The binder, a helical miniprotein, covered a largely helical surface of 4-carboxymuconolactone decarboxylase from Enterobacteriaceae, where a hydrophobic patch lay beside a polar, charged rim.

Target sequence: MQDVAPDFARYLIEFPFGDIYSRPGLDLRSREIATVAALTALGNATPQLKVHIAAARHVGLTQEEIIEVIMQMAVYAGFPAALNGLFAAKEVFATR

Starting binder: HSNMSDEELKEEAKEILEEELYDEEEEFSEEEREELLEMMLRVLRRTRRRNKTANRKDLSSLAFIMTRVYFQFREVVKEINQ

The binder's second helix ran along the rim, from target Arg10 to Pro24. Its third helix lay across target Leu12, Ile13, Phe17 and Leu28 and reached His58. All structures here were modelled, and every effect on binding came from a computation, not an experiment. Each step mutated the working design, the best binder so far, and its mutations were carried forward only if they improved on it.

## Step 1: positions 42 and 50

Carrying Arg42 to Met and Arg50 to His, the binder was predicted to interact more weakly with the target than the starting design did. On the second helix, Arg42 had formed a salt bridge with target Glu14, which neutral Met could only lean against. Arg50 had hydrogen-bonded to target Ser22 and the backbone of Gly18 and Asp19, whereas the shorter His kept only the Gly18 bond. Either loss may have mattered, although binder Arg46 took up a bridge to Glu14.

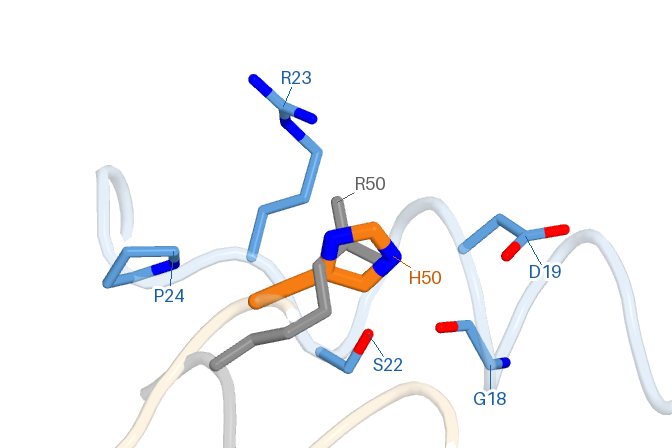
Binder Arg50 to His near target Gly18, Asp19 and Ser22, with the old side chain in gray, the new one in orange and target residues in blue. The close-ups each come from a single predicted structure, whose polar contacts are dashed; the text counts only contacts that most of the models share.

## Step 2: positions 46 and 65

For the variant with Arg46 to Gln and Ile65 to Gly, binding was expected to be weaker than the working design's. Gln kept the hydrogen bond to the target's Gly18 backbone but reduced the Asp19 salt bridge to a hydrogen bond. On the third helix, Ile65 had nestled against target Phe17, Leu28, Glu32 and Ala55, while Gly only grazed Phe17 and Val51. Gly probably left a cavity, and it also tends to destabilize helices.

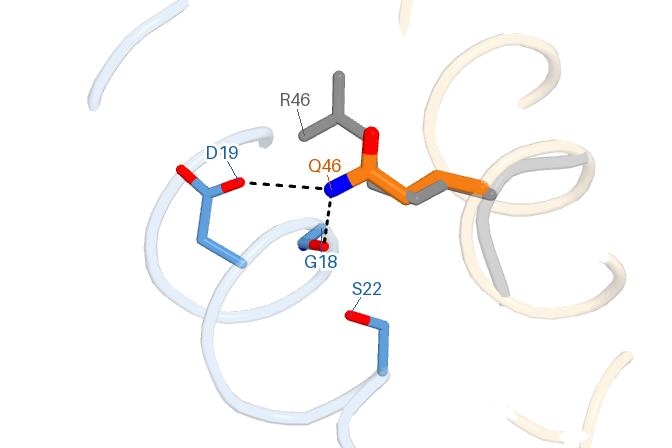
Binder Arg46 to Gln beside target Gly18, Asp19 and Ser22.

## Step 3: positions 58 and 66

Asp58 to Ser with Met66 to His, assessed against the target, gave a large loss in predicted affinity. Binder residue 58 only brushed target Leu28 in either form. Met66 had rested on target Ile13 and Phe17, and His lost the Phe17 contact. A rigid, polar ring on this hydrophobic patch seemed the likelier culprit, though neither mutation was tried alone.

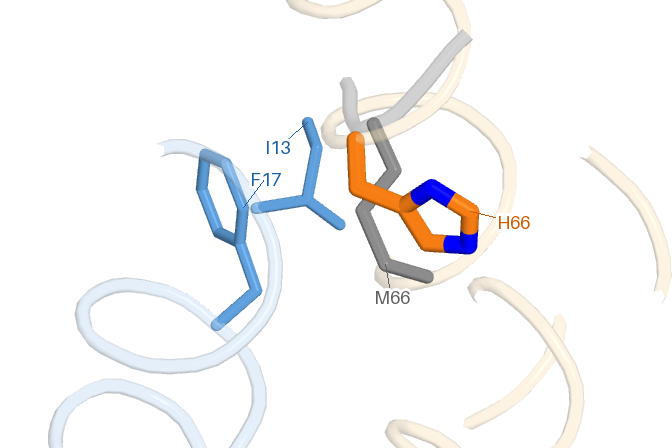
Binder Met66 to His with target Ile13 and Phe17.

## Step 4: positions 75 and 80

Relative to the working design, Glu75 to Lys with Ile80 to Ala seemed, in the model, to favor complex formation. Neither third-helix position held a lasting target contact before or after. Elsewhere, binder Ser61 lost a hydrogen bond to target His58, and binder Phe64 drew away from target Ala54 and Ala55, so the contacts did not explain the gain. Both mutations entered the working design.

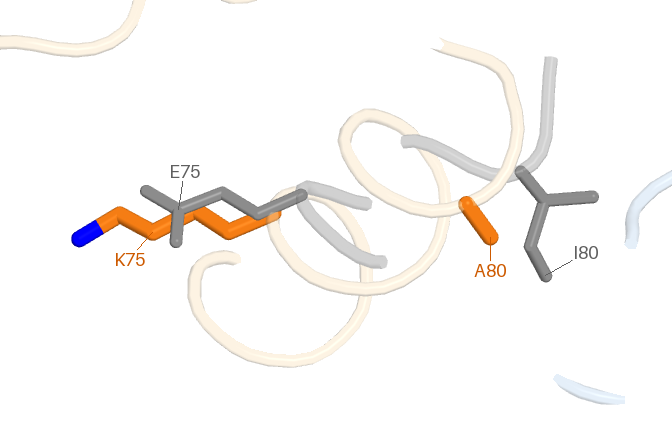
Binder Glu75 to Lys and Ile80 to Ala, with no target residue near enough to draw.

## Step 5: positions 74 and 77

With Arg74 to Tyr and Val77 to Met, the modelled interaction was weaker than the working design's. Both sites faced the target's N-terminus. Arg74 had been only skimming target Gln2 and Ala9, while Tyr lay against Met1 and hydrogen-bonded to Gln2. Residue 77 touched target Met1 either way. The added contacts did not account for the decline, though chain ends are often mobile and may make poor anchors.

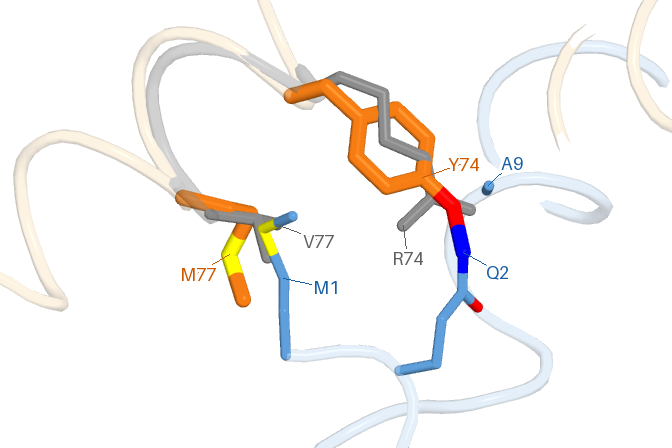
Binder Arg74 to Tyr and Val77 to Met near target Met1, Gln2 and Ala9.

## Step 6: positions 64 and 66

For Phe64 to Thr with Met66 to Phe, expected binding fell below the working design's. The partners stayed the same: target His58 for residue 64, and target Ile13 and Phe17 for residue 66. Fit may have been the issue, since Thr offers less surface than an aromatic ring and Phe cannot mold itself to a patch as flexible Met can.

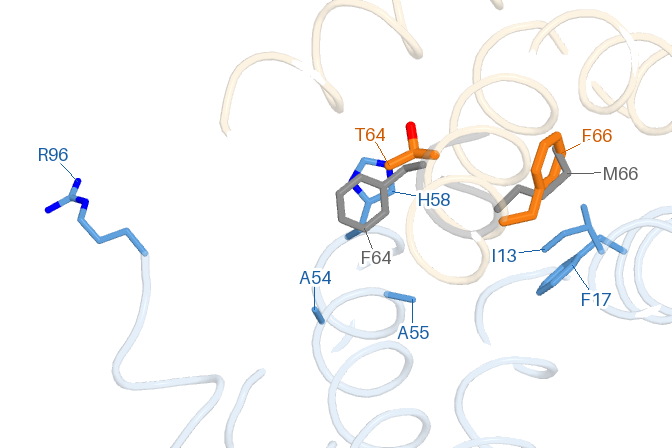
Binder Phe64 to Thr and Met66 to Phe with target Ile13, Phe17 and His58.

## Step 7: positions 23 and 77

The variant with Asp23 to Trp and Val77 to Phe showed essentially no change in computed affinity. On the first helix, Asp23 had no stable partner, but Trp lay against Arg96, the target's last residue. Binder Glu24 gained a salt bridge to that arginine, while binder Arg68 came near it, a potential repulsion. Phe77 traded target Met1 for Gln2. With no net benefit, both mutations were left behind.

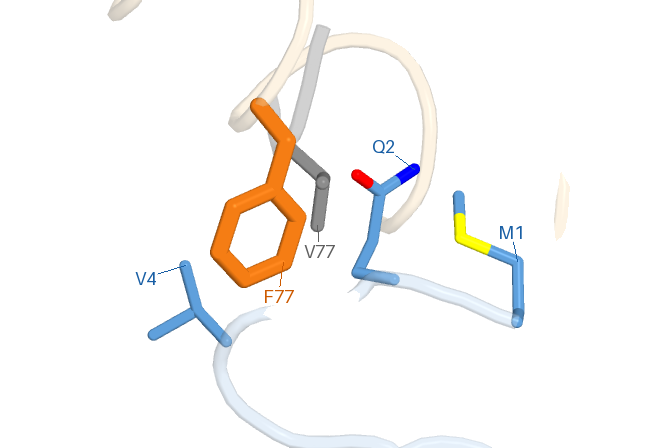
Binder Val77 to Phe near target Met1, Gln2 and Val4.

## Step 8: positions 42 and 61

Against the working design, Arg42 to Asn with Ser61 to Asn was predicted to disfavor complex formation. Asn42 replaced the salt bridge to target Glu14 with a neutral hydrogen bond. Asn61 hydrogen-bonded to target His58 and touched Val59, where Ser had made only glancing contact, but binder Ile65 lost target Leu28. As in step 1, Arg46 picked up Glu14 without rescuing the design, which suggested that the charge at 42 was useful.

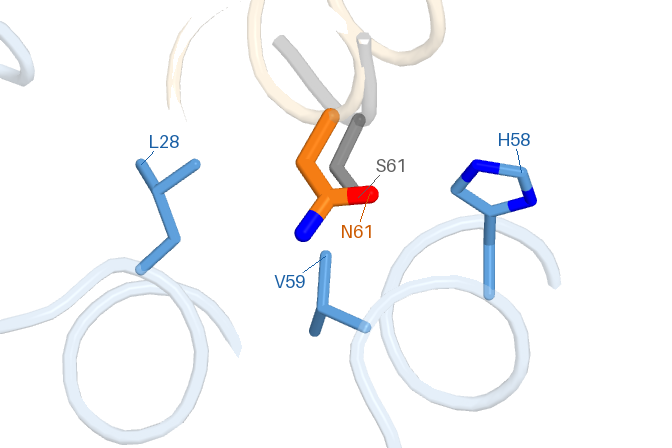
Binder Ser61 to Asn with target Leu28, His58 and Val59.

## Step 9: positions 43 and 68

Carrying Val43 to Ala and Arg68 to Phe, the binder formed a far weaker predicted interaction than the working design. Val43, on the second helix, had fitted against target Glu14, Phe17 and Gly18, and Ala scarcely reached the last two. Residue 68 only grazed target Val51 as either Arg or Phe. Removing Val's branches probably opened a gap over Phe17, although binder Ile65 also slipped off target Leu28.

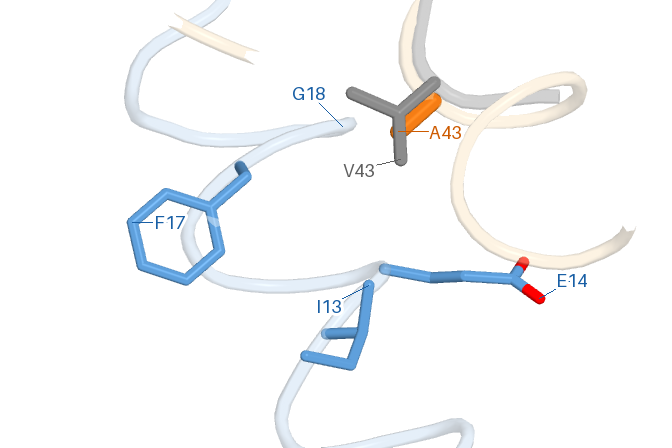
Binder Val43 to Ala facing target Glu14, Phe17 and Gly18.

## Step 10: positions 61 and 64

For Ser61 to Thr with Phe64 to Ser, binding was expected to be weaker than the working design's. Thr61 settled against target Leu28, Ala55, His58 and Val59 and hydrogen-bonded to His58. However, Ser64 gave up the contact that Phe had made with His58, and binder Ile65 again lost Leu28. Together with step 6, this hinted that the ring at 64 was worth keeping.

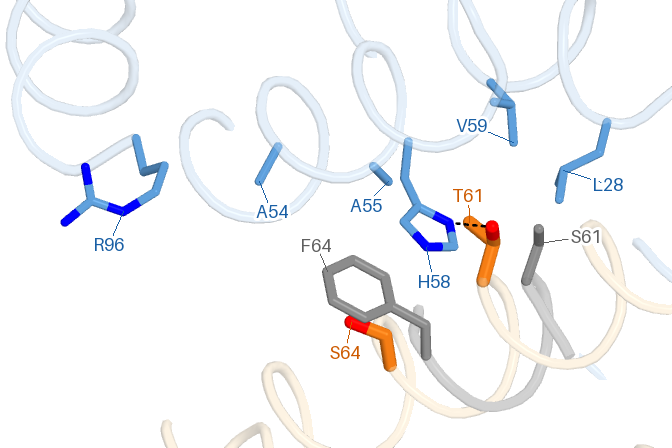
Binder Ser61 to Thr and Phe64 to Ser around target Leu28, Ala55, His58 and Val59.

## Step 11: positions 23 and 51

Asp23 to Phe with Asn51 to Gln left predicted affinity about where it was. Like Trp before it, Phe23 reached target Arg96. In the loop after the second helix, Asn51 had touched only target Pro24, whereas the longer Gln also hydrogen-bonded to the backbone of Tyr21, Ser22 and Arg23. Binder Leu62 lost target Tyr21. Exposed hydrogen bonds compete with water, which may explain the small return.

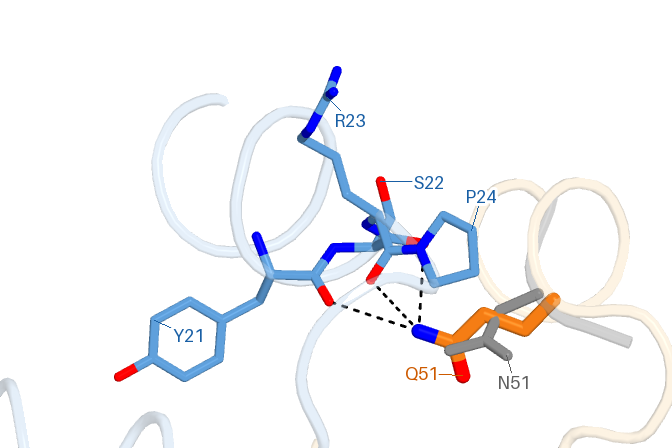
Binder Asn51 to Gln along target Tyr21, Ser22, Arg23 and Pro24.

## Step 12: positions 23 and 76

Relative to the working design, Asp23 to Leu with Val76 to Met appeared in the model to favor complex formation. Leu23 rested on target Arg96, whose long side chain offers nonpolar surface, and binder Glu24 bridged to its charge, with binder Arg68 again nearby. Met76 just reached target Gln48, where Val had touched nothing consistently. Step 7 had produced the same Arg96 contacts without a gain, so these alone did not explain the result. Both mutations were carried forward.

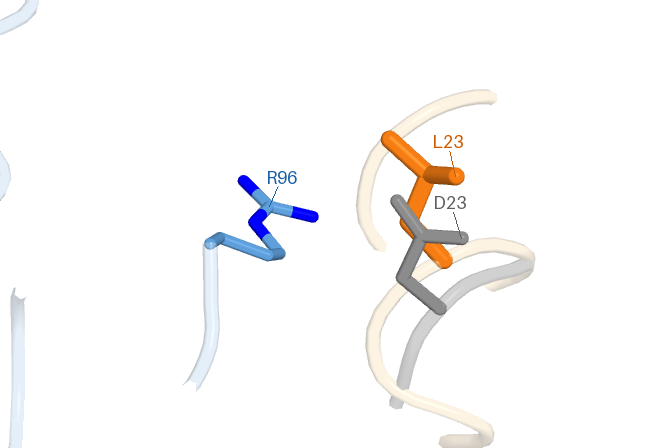
Binder Asp23 to Leu beside target Arg96.

## Step 13: positions 50 and 51

With Arg50 to Lys and Asn51 to Asp, the predicted interaction roughly matched the working design's. Lys kept the hydrogen bond to target Ser22 and lost those to the Gly18 and Asp19 backbone, but it also avoided Arg's close approach to the like-charged target Arg23. Asp51 touched target Pro24 as Asn had. The effects may have cancelled, or those backbone bonds were worth little.

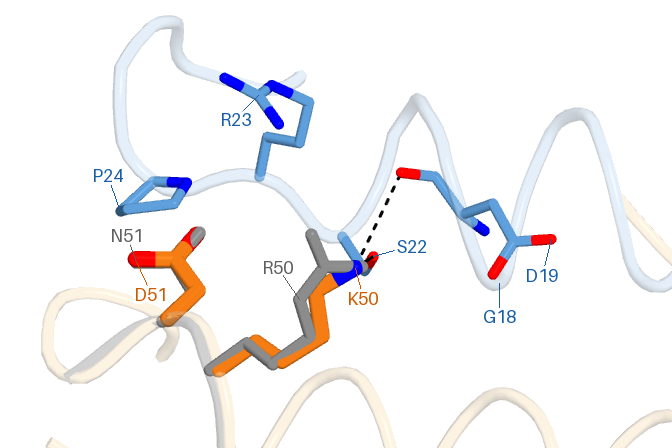
Binder Arg50 to Lys and Asn51 to Asp near target Gly18, Asp19, Ser22, Arg23 and Pro24.

## Step 14: positions 20 and 77

For Glu20 to Lys with Val77 to Ile, expected binding was weaker than the working design's. Glu20, on the first helix, had been forming a salt bridge with target Arg96. Lys made no lasting contact, and binder Leu23 and Glu24 lost Arg96 as well. Ile77 merely brushed target Met1 and Gln2, where Val by then had no regular partner. The charge reversal plausibly pushed the arginine away.

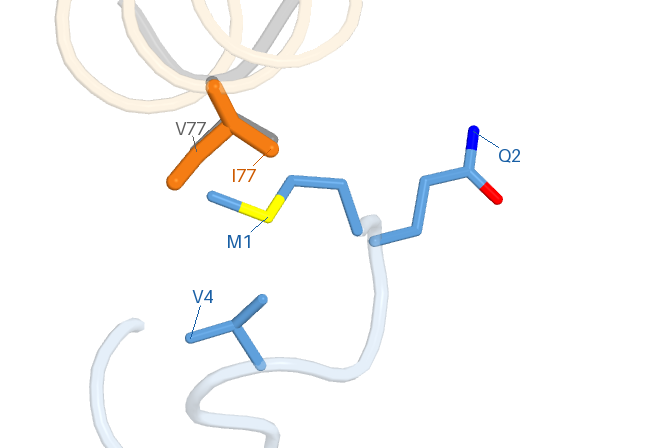
Binder Val77 to Ile near target Met1, Gln2 and Val4.

## Step 15: positions 61 and 78

Ser61 to Leu with Lys78 to Glu brought a large loss in computed affinity. Leu61 pressed against target Leu28, Ala55, His58 and Val59, which Ser had at most grazed, while residue 78 stayed clear of the target. Meanwhile, binder Glu20, Leu23 and Glu24 all lost target Arg96. Leu may have been bulky enough to shift the binder, though the charge reversal at 78 could also have contributed.

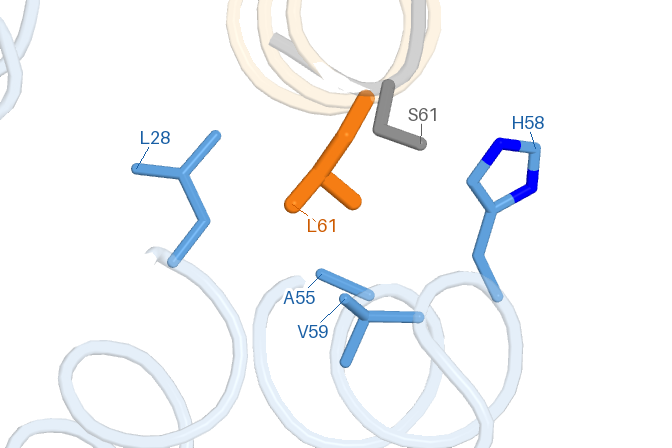
Binder Ser61 to Leu among target Leu28, Ala55, His58 and Val59.

## Step 16: positions 61 and 72

Compared with the working design, Ser61 to Asp with Gln72 to Leu seemed to leave modelled complex formation unaffected. Asp61 hydrogen-bonded to target His58 and touched Val59. On the third helix, Leu72 kept Gln's contacts with target Pro47 and Val51 and added Gln48. Binder Leu23 and Glu24 lost target Arg96, perhaps offsetting these additions, while the Glu20 bridge survived.

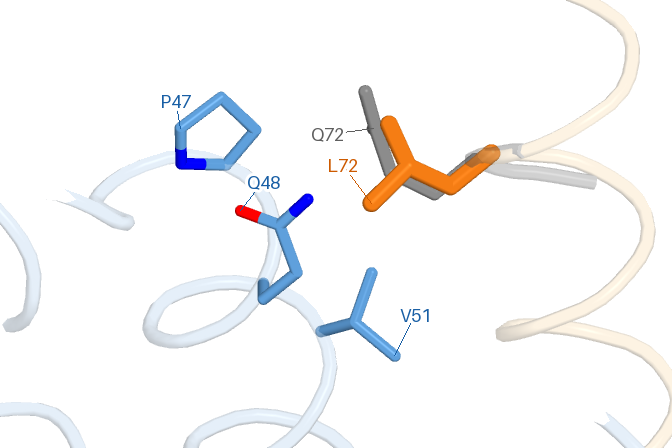
Binder Gln72 to Leu with target Pro47, Gln48 and Val51.

## Step 17: positions 70 and 78

Carrying Tyr70 to Leu and Lys78 to His, the binder was predicted to engage the target more weakly than the working design. Leu70 still touched target Ile13, though perhaps with less coverage than Tyr's ring, and residue 78 remained out of contact. Binder Leu23 lost target Arg96, and binder Arg42 sat less snugly on target Glu14. These small shifts left the cause uncertain.

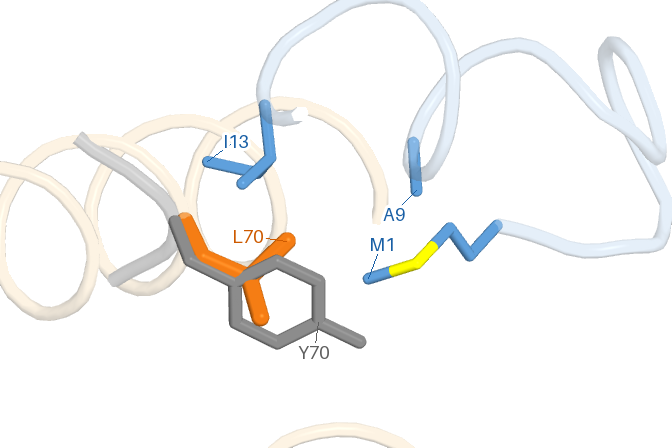
Binder Tyr70 to Leu near target Met1, Ala9 and Ile13.

## What the predictions favored

The best design came from step 12 and carried Asp23 to Leu, Glu75 to Lys, Val76 to Met and Ile80 to Ala. It was predicted to bind better than the starting design, with a confidently modelled interface.

Final binder: HSNMSDEELKEEAKEILEEELYLEEEEFSEEEREELLEMMLRVLRRTRRRNKTANRKDLSSLAFIMTRVYFQFRKMVKEANQ

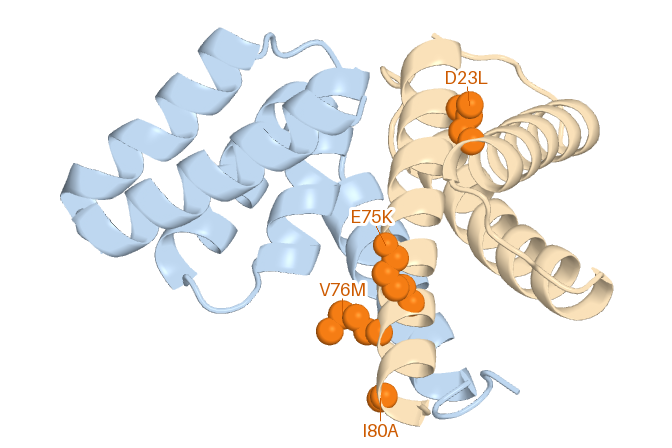
The final complex, with the target in pale blue, the binder in pale orange and side chains that differ from the start as orange spheres.

Because mutations came in pairs, each preference remained an inference. The predictions favored a closely fitted hydrophobic core around target Ile13 and Phe17, with branched side chains at binder positions 43 and 65, flexible Met at 66 and aromatic Tyr at 70. Binder Leu62, Val69 and Phe73 completed this core but were never varied. At its edge, Phe64 appeared to suit target His58.

Along the rim, the predictions favored Arg42 and Arg46 opposite target Glu14 and Asp19, and a long basic residue at 50 to reach target Ser22. Target Arg96 seemed best met by an acidic residue at binder position 20, with Leu23 and Glu24 as less certain support.

The changes to avoid were shrinking core side chains, putting a ring at 66, removing those complementary charges and placing bulky Leu at 61. Extra contacts at position 61, in the loop or with the target's N-terminus never came with a predicted gain, so preserving fit and charge pairing looked more valuable than simply touching more of the target.